# Mutating a minibinder against a pigeon glutaredoxin-like protein

The target is the glutaredoxin-like protein of Columba livia.

Target sequence: MVLCFLSRTLQLGRYSCSPLGRHLCSTSTNKPVLTLFTKKPCPLCDEAMEVLEPYKKRFVLQEVDITLPENSAWYDKYKYDIPVFHLNGKFLMKHQVDIQKFEDQLMKLELQDDGNQ

Starting minibinder: SNRLRAEMARIVDEMERELKRFTRQAAGKDPAIAQEGLRVAIMLYNRAQQLLDEARADPDASEEELEDMLRYSRSAHSQLRSYRAMVLRILQ

Here is the predicted structure of the unmutated complex.
Amino acid sequence: MVLCFLSRTLQLGRYSCSPLGRHLCSTSTNKPVLTLFTKKPCPLCDEAMEVLEPYKKRFVLQEVDITLPENSAWYDKYKYDIPVFHLNGKFLMKHQVDIQKFEDQLMKLELQDDGNQ
Amino acid sequence: SNRLRAEMARIVDEMERELKRFTRQAAGKDPAIAQEGLRVAIMLYNRAQQLLDEARADPDASEEELEDMLRYSRSAHSQLRSYRAMVLRILQ
């Protein structure tokens, strides 16, 4: 049972019809995005990233420099709290890495991706 | 301006006093007390670092003022790392 999607937007990853049971990225690398709110220099941010080194292949790192003019709202919110981490855009942890919380949330997202792909 | 240096000195002194107090309280091995001390230490450290950043951007800051504030910064970082190491030992 496969319905060919005639829309070109539904054929983005493969040239075949997109059956519900056959997704082009079913086993792929949909990694969550870990956002680090930081500045230069930030020794505590460097230390936090050392703790996260074993997990680097399980997420995509996005750094947000809170001192840049375009990030002034983040600066006002986080200047005394860095390092601050968001996971897929949602606040996760601040000040230091909470490894148990990070690993729990990472596993939860990975299980959701397996179920959706 | 000597104002930034003086304020940073007060913050680093406050950090030292707070960390000594939390270290004594953490002798009871209460994880919540240890984690509260770490939260306080990080907030004070970041406040001190903000003052250093402001001084570096201030054209009127002297080299002596900046060197003193760099020493305060290193002291605050060292205190934080020592306290964090103690917290890790308590929580194991």
């Amino acid at each position: 049972m496969v319905l060919c999607f005639l829309s070109r937007t539904l054929q983005l990853g493969r040239y075949s019809c997109s059956p519900l049971g056959r997704h082009l990225c079913s086993t792929s690398t949909n990694k969550p995005v870990l956002t680090l709110f930081t500045k230069k220099p930030c020794p505590l941010c460097d230390e936090a990233m050392e703790v996260l080194e074993p997990y680097k292949k399980r997420f995509v790192l996005q750094e947000v420099d809170i001192t840049l003019p375009e990030n002034s709202a983040w600066y006002d919110k986080y200047k005394y709290d860095i390092p601050v981490f968001h996971l897929n855009g949602k606040f996760l942890m601040k000040h230091q890495v909470d490894i148990q919380k990070f690993e729990d949330q990472l596993m939860k997202l990975e299980l959701q991706d397996d179920g959706n792909q | 301006s000597n104002r930034l240096r003086a304020e940073m000195a007060r913050i680093v002194d406050e950090m030292e006093r707070e960390l000594k107090r939390f270290t004594r309280q953490a002798a009871g091995k209460d994880p919540a007390i240890a984690q509260e001390g770490l939260r306080v230490a990080i907030m004070l450290y970041n406040r001190a670092q903000q003052l250093l950043d402001e001084a570096r951007a201030d054209p009127d800051a002297s080299e002596e003022e900046l060197e003193d504030m760099l020493r305060y910064s290193r002291s605050a970082h060292s205190q934080l790392r020592s306290y964090r190491a103690m917290v890790l030992r308590i929580l194991q």

All structures and changes in binding described here are computed, not measured.

## Candidate 1: D53N

D53N, compared with the starting design, is predicted to reduce affinity sharply. Asp53, on the binder's second helix, forms a salt bridge with the target's Lys39. Asparagine is similar in size but uncharged, and the mutant cannot be placed reliably on the target. The charge pair therefore seems important, and Asp53 stays.

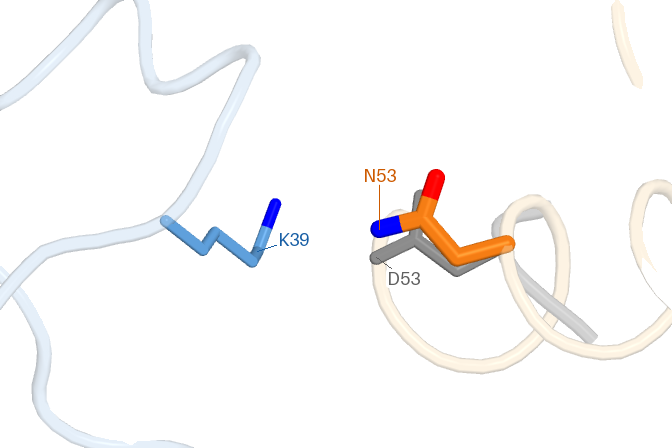
D53N beside the target's Lys39, with the old side chain in gray, the new one in orange and the target in blue. Throughout, dashed lines are the polar contacts of just the one model drawn; some don't hold up in repeat predictions, and the text doesn't count them.

## Candidate 2: Y45H and H77A

Together, Y45H and H77A badly hurt predicted binding. The binder's Tyr45 rests against the target's Leu44, while His77, on the binder's third helix, hydrogen-bonds to the target's Glu47. Histidine is a more polar partner for leucine, and alanine has no side-chain hydrogen bond to offer. No dependable complex emerges, and either mutation could be responsible. Neither is kept.

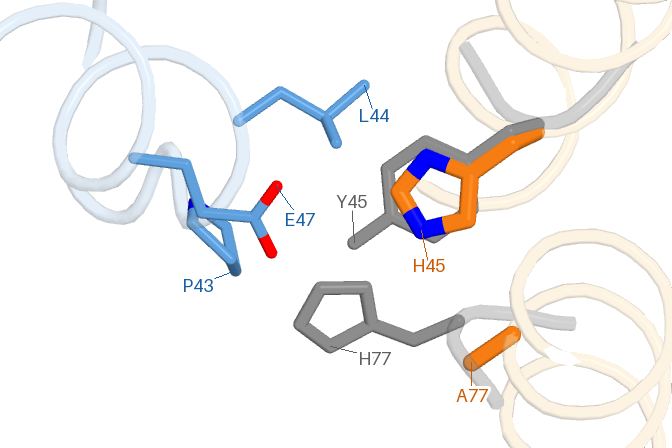
Y45H and H77A with the target's Pro43, Leu44 and Glu47.

## Candidate 3: H77N

Variant H77N shows essentially no change in predicted affinity. The hydrogen bond to the target's Glu47 disappears, and asparagine finds no lasting replacement. That bond appears dispensable, which casts suspicion on Y45H in candidate 2, although alanine at 77 is not tested alone. The starting design remains the best so far.

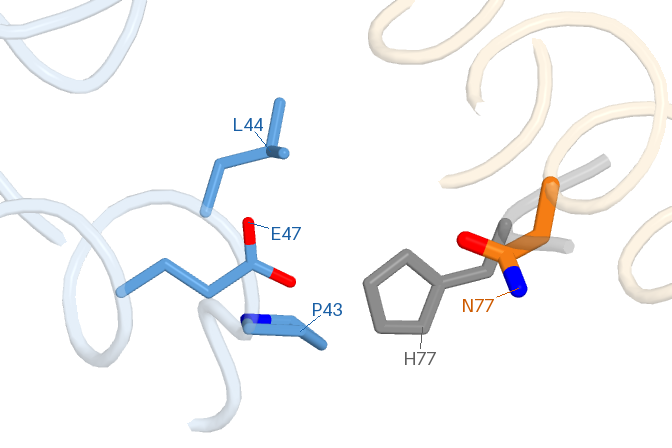
H77N with the target's Pro43, Leu44 and Glu47.

## Candidate 4: M43R

With M43R, the binder's predicted affinity rises. Met43, on the second helix, only grazes the target's Tyr80, Asp81 and His95. Arginine lies against Tyr80 and forms a salt bridge with Asp81. Its long chain and positive tip seem well suited to an aromatic ring with an acid next door. This becomes the best design so far.

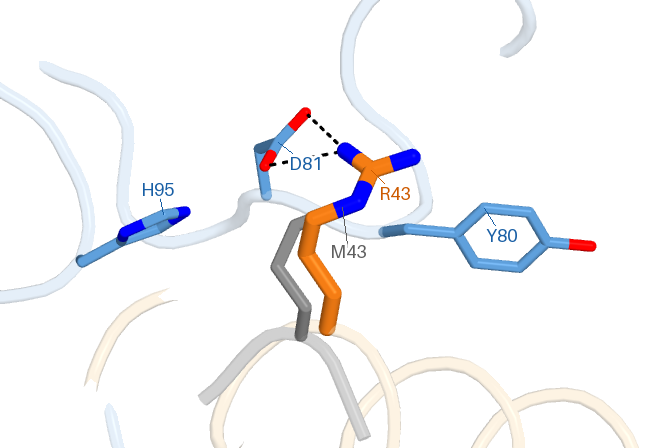
M43R with the target's Tyr80, Asp81 and His95.

## Candidate 5: L38G

L38G, compared with the best design so far, is predicted to weaken binding greatly. Leu38, on the binder's second helix, sits against the target's Gln96. Glycine removes that side chain, and the model no longer settles on a binding mode. Glycine also destabilizes helices, so the cause may be lost packing, a looser helix or both. Leu38 stays.

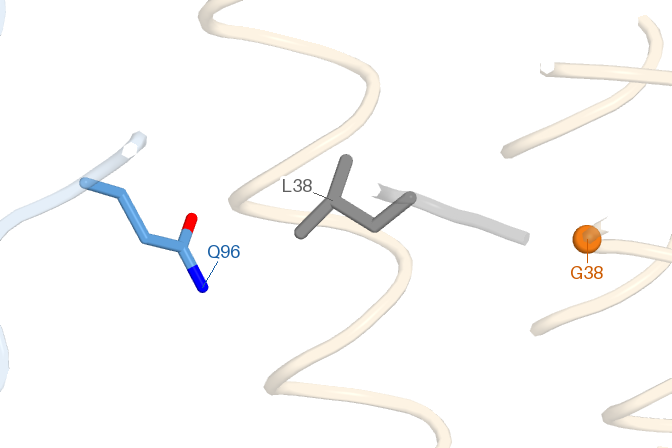
L38G near the target's Gln96, with the variant superimposed on the earlier design's pose.

## Candidate 6: Q35E and Y45F

The combination of Q35E and Y45F helps predicted binding. Binder position 35, on the second helix, has no persistent target contact as either residue. Phe45 keeps the tyrosine's packing against the target's Leu44, and shedding the hydroxyl may suit this nonpolar neighbor. Elsewhere, the binder's Arg84 gains a hydrogen bond to the target's Gln96. The credit cannot be divided between the mutations, and both are carried forward.

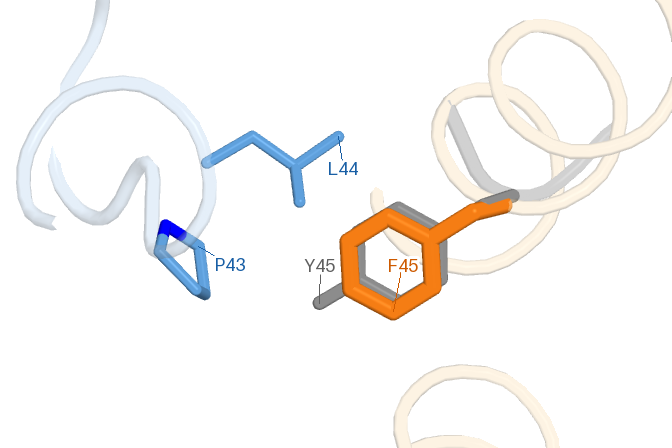
Y45F with the target's Pro43 and Leu44.

## Candidate 7: R21E

Variant R21E gives about the same computed affinity as the best design so far. Position 21 lies on the binder's first helix, and neither residue engages the target consistently, which probably explains why even a charge reversal is tolerated. The mutation is not kept.

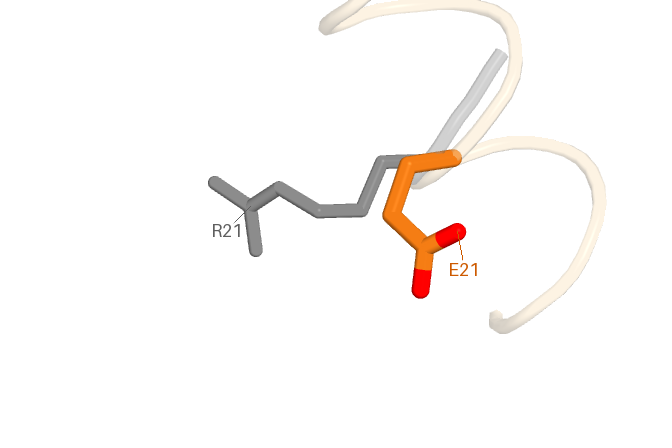
R21E, with no target residue close enough to be drawn.

## Candidate 8: Q50L

With Q50L, predicted affinity goes up. Gln50, on the binder's second helix, hydrogen-bonds to the target's Tyr75 and leans on Tyr80. Leucine gives up that bond but nestles against the target's Lys39, Lys79 and Tyr80. Lysines have long hydrocarbon stems, so this patch is probably more hydrophobic than its charges suggest. The gain comes even though the binder's Arg84 loses its hydrogen bond to the target's Gln96. Leu50 joins the best design so far.

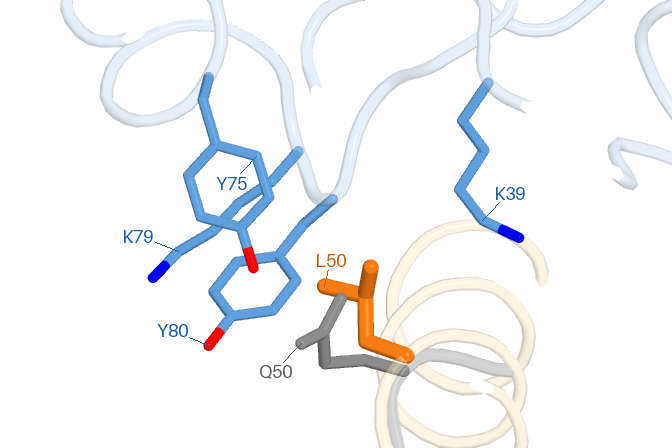
Q50L with the target's Lys39, Tyr75, Lys79 and Tyr80.

## Candidate 9: I42K and R84K

I42K with R84K is predicted to reduce affinity substantially. Ile42, on the binder's second helix, fits against the target's Leu44 and His95, while Arg84, on the third, forms a salt bridge with the target's Glu47. The double mutant yields no trustworthy pose. Lysine preserves the charge at 84 but puts one into a nonpolar contact at 42, making I42K the likelier, though unproven, cause. Both are discarded.

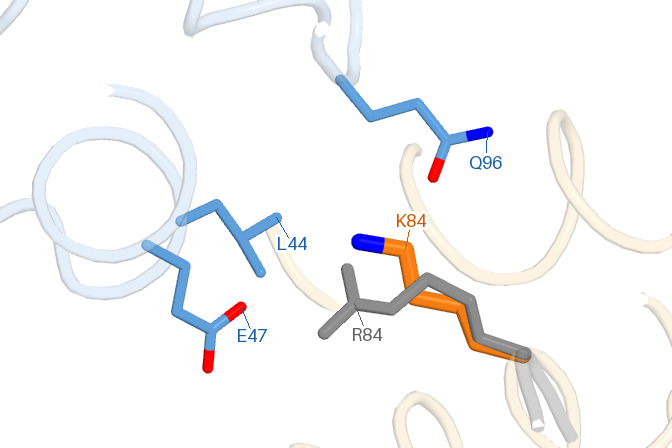
R84K with the target's Leu44, Glu47 and Gln96, with the variant superimposed on the earlier design's pose.

## Candidate 10: R56H

The R56H change is roughly neutral for predicted binding. Arg56, on the binder's second helix, only brushes the target's Pro41, and histidine makes no sustained contact. So marginal a contact apparently contributes little. The best design so far is unchanged.

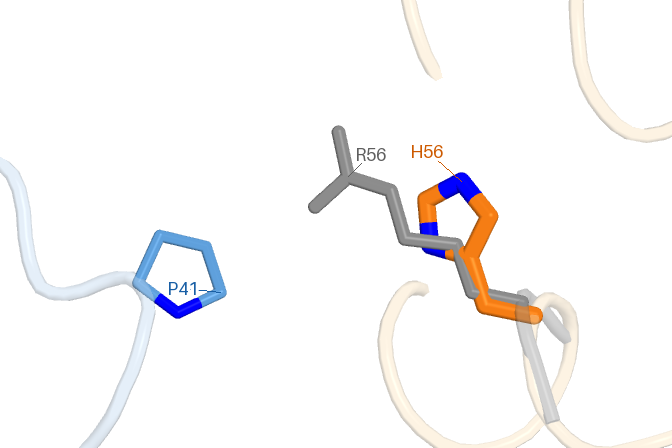
R56H near the target's Pro41.

## Candidate 11: R43M and L50Q

The variant carrying R43M and L50Q shows a large loss in predicted affinity. Both binder positions return to their starting residues. Met43 loses the salt bridge to the target's Asp81 and scarcely reaches Tyr80. Gln50 recovers its hydrogen bond to the target's Tyr75 but no longer packs against Lys39 and Lys79. The result agrees with the separate gains in candidates 4 and 8, so Arg43 and Leu50 stay.

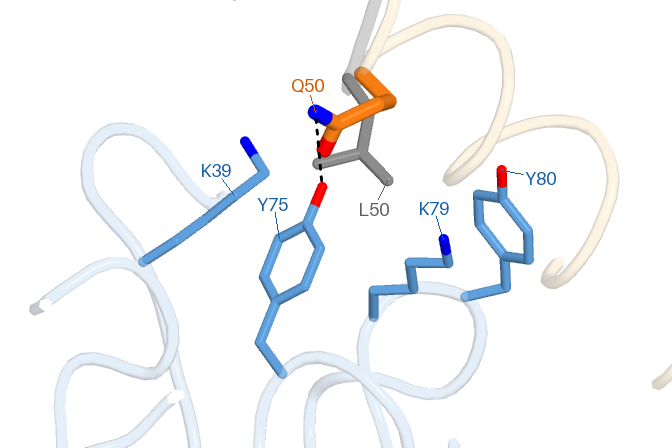
L50Q with the target's Lys39, Tyr75, Lys79 and Tyr80.

## Candidate 12: R47M

With R47M, predicted affinity stays about where it was. Arginine and methionine at this site on the binder's second helix both lie against the target's Tyr80. The contact seems to rely on a long side chain more than on charge. Arg47 is retained.

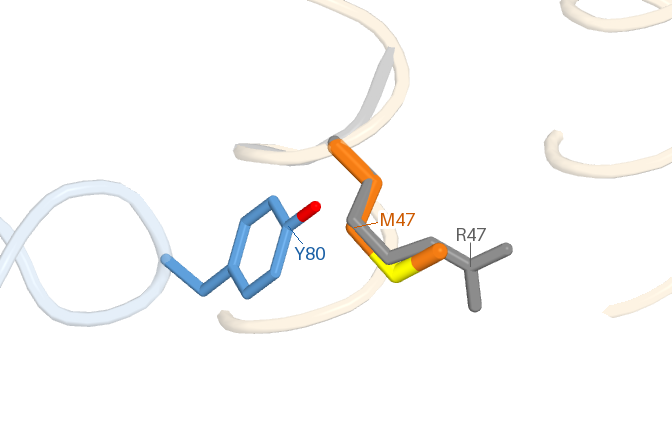
R47M beside the target's Tyr80.

## Candidate 13: H77K and R84N

H77K with R84N is predicted to leave affinity largely intact. The binder's Lys77 replaces histidine's hydrogen bond to the target's Glu47 with a salt bridge. Asn84 gives up arginine's bridge to Glu47 and hydrogen-bonds to the target's Gln96 instead. The binder's Arg81 also loses its bridge to Glu47, and its Ile42 comes away from the target's Leu44. Gains and losses may cancel, suggesting some freedom in which residue pairs with Glu47. Neither mutation is adopted.

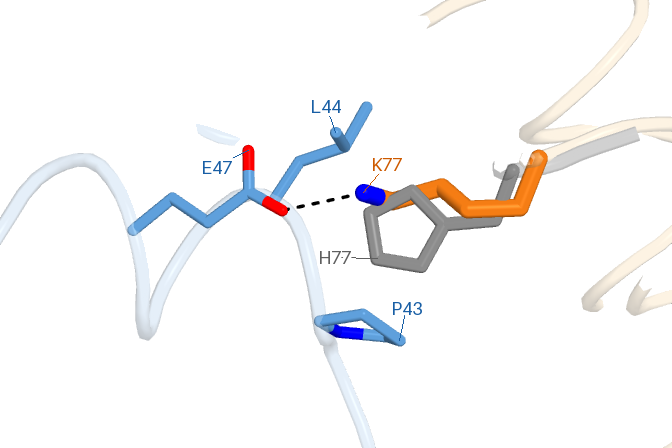
H77K with the target's Pro43, Leu44 and Glu47.

## Candidate 14: I42M and F45R

Combining I42M and F45R severely hurts predicted binding. The binder's Ile42 and Phe45 both cover the target's Leu44, with Ile42 also reaching His95. Methionine is nonpolar but more flexible than isoleucine, and arginine brings a charge to the leucine. No convincing complex is found. Disruption of this hydrophobic patch is a plausible cause, though the mutations are not tested separately. Both are dropped.

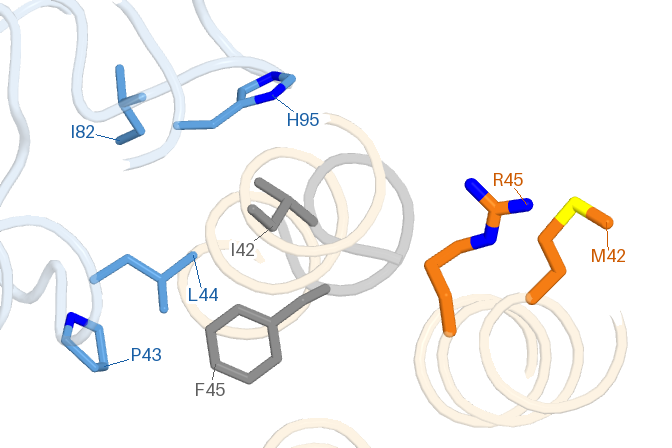
I42M and F45R with the target's Pro43, Leu44, Ile82 and His95, with the variant superimposed on the earlier design's pose.

## Candidate 15: R43K

Variant R43K shows little change in computed affinity. The binder's Lys43 keeps the salt bridge to the target's Asp81 but loses the packing against Tyr80. Since lysine matches arginine and methionine falls short, positive charge appears to be what counts here. Arg43 stays.

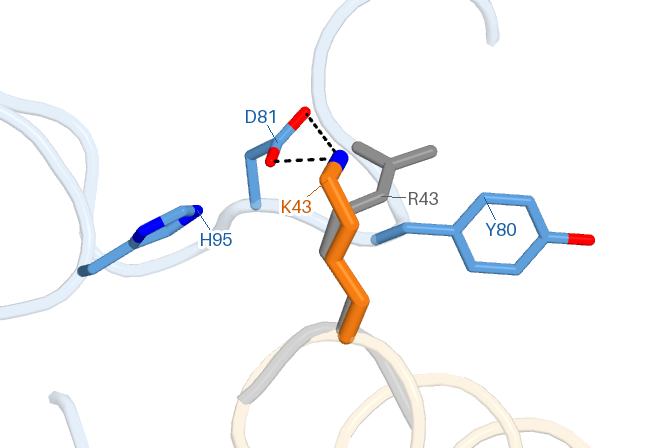
R43K with the target's Tyr80, Asp81 and His95.

## Candidate 16: I42R and R43M

With I42R and R43M, predicted affinity falls steeply. The binder's Arg42 still lies against the target's Leu44 and His95, and adds packing and a hydrogen bond with Gln96. The binder's Phe45 also picks up the target's Pro43. Met43, however, forfeits the salt bridge to the target's Asp81 and only skims its neighbors. That loss, perhaps with the cost of a charge beside Leu44, seems to outweigh the added contacts. Neither mutation is kept.

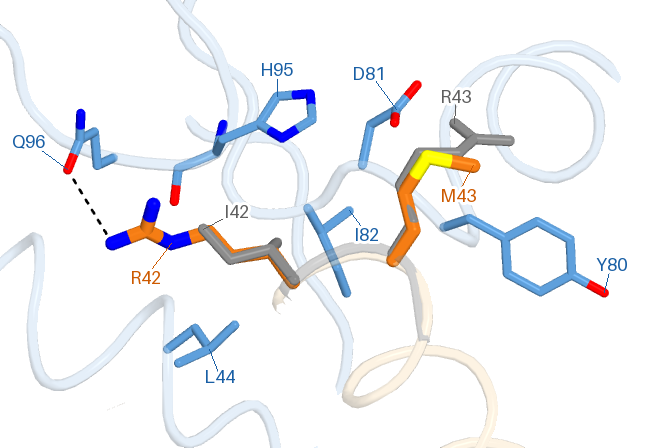
I42R and R43M with the target's Leu44, Tyr80, Asp81, Ile82, His95 and Gln96.

## The final design

The best design overall is candidate 8, which carries Q35E, M43R, Y45F and Q50L. It is predicted to bind far better than the starting design, with a confidently modelled interface.

Final sequence: SNRLRAEMARIVDEMERELKRFTRQAAGKDPAIAEEGLRVAIRLFNRAQLLLDEARADPDASEEELEDMLRYSRSAHSQLRSYRAMVLRILQ

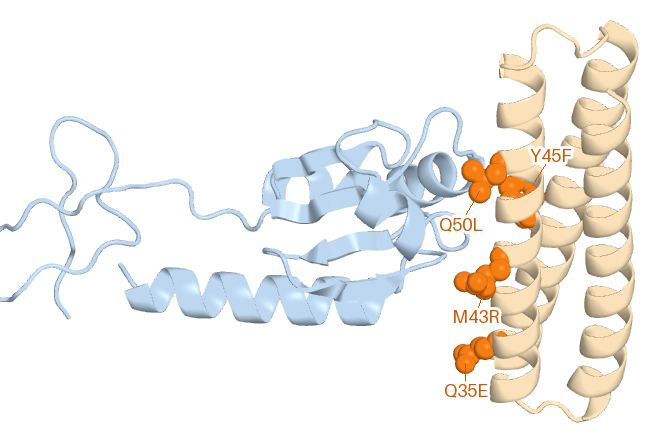
The whole final complex, with the target in pale blue, the binder in pale orange and side chains that differ from the start as orange spheres.

## What this target wants from a binder

The predictions favor an interface carried mainly by the binder's second helix, with complementary charges: aspartate at 53 for the target's Lys39, and arginine or lysine at 43 for its Asp81. They also favor leucine at 50 against the target's Lys39, Lys79 and Tyr80, and nonpolar cover for its Leu44 from the binder's Ile42 and Phe45. The binder's Leu80 on the target's Leu44, Arg39 on His95, and Asn46 hydrogen-bonded to the backbone of Tyr80 and Ile82 also feature in the model, but their importance is untested.

There appears to be more latitude at binder positions 21, 47 and 56, and in how the third helix meets the target's Glu47 through positions 77, 81 and 84. The predictions argue against removing the charge at binder position 43 or 53, and against glycine at 38. Polar or charged residues at 42 and 45 also look risky, although that evidence comes entirely from double mutants.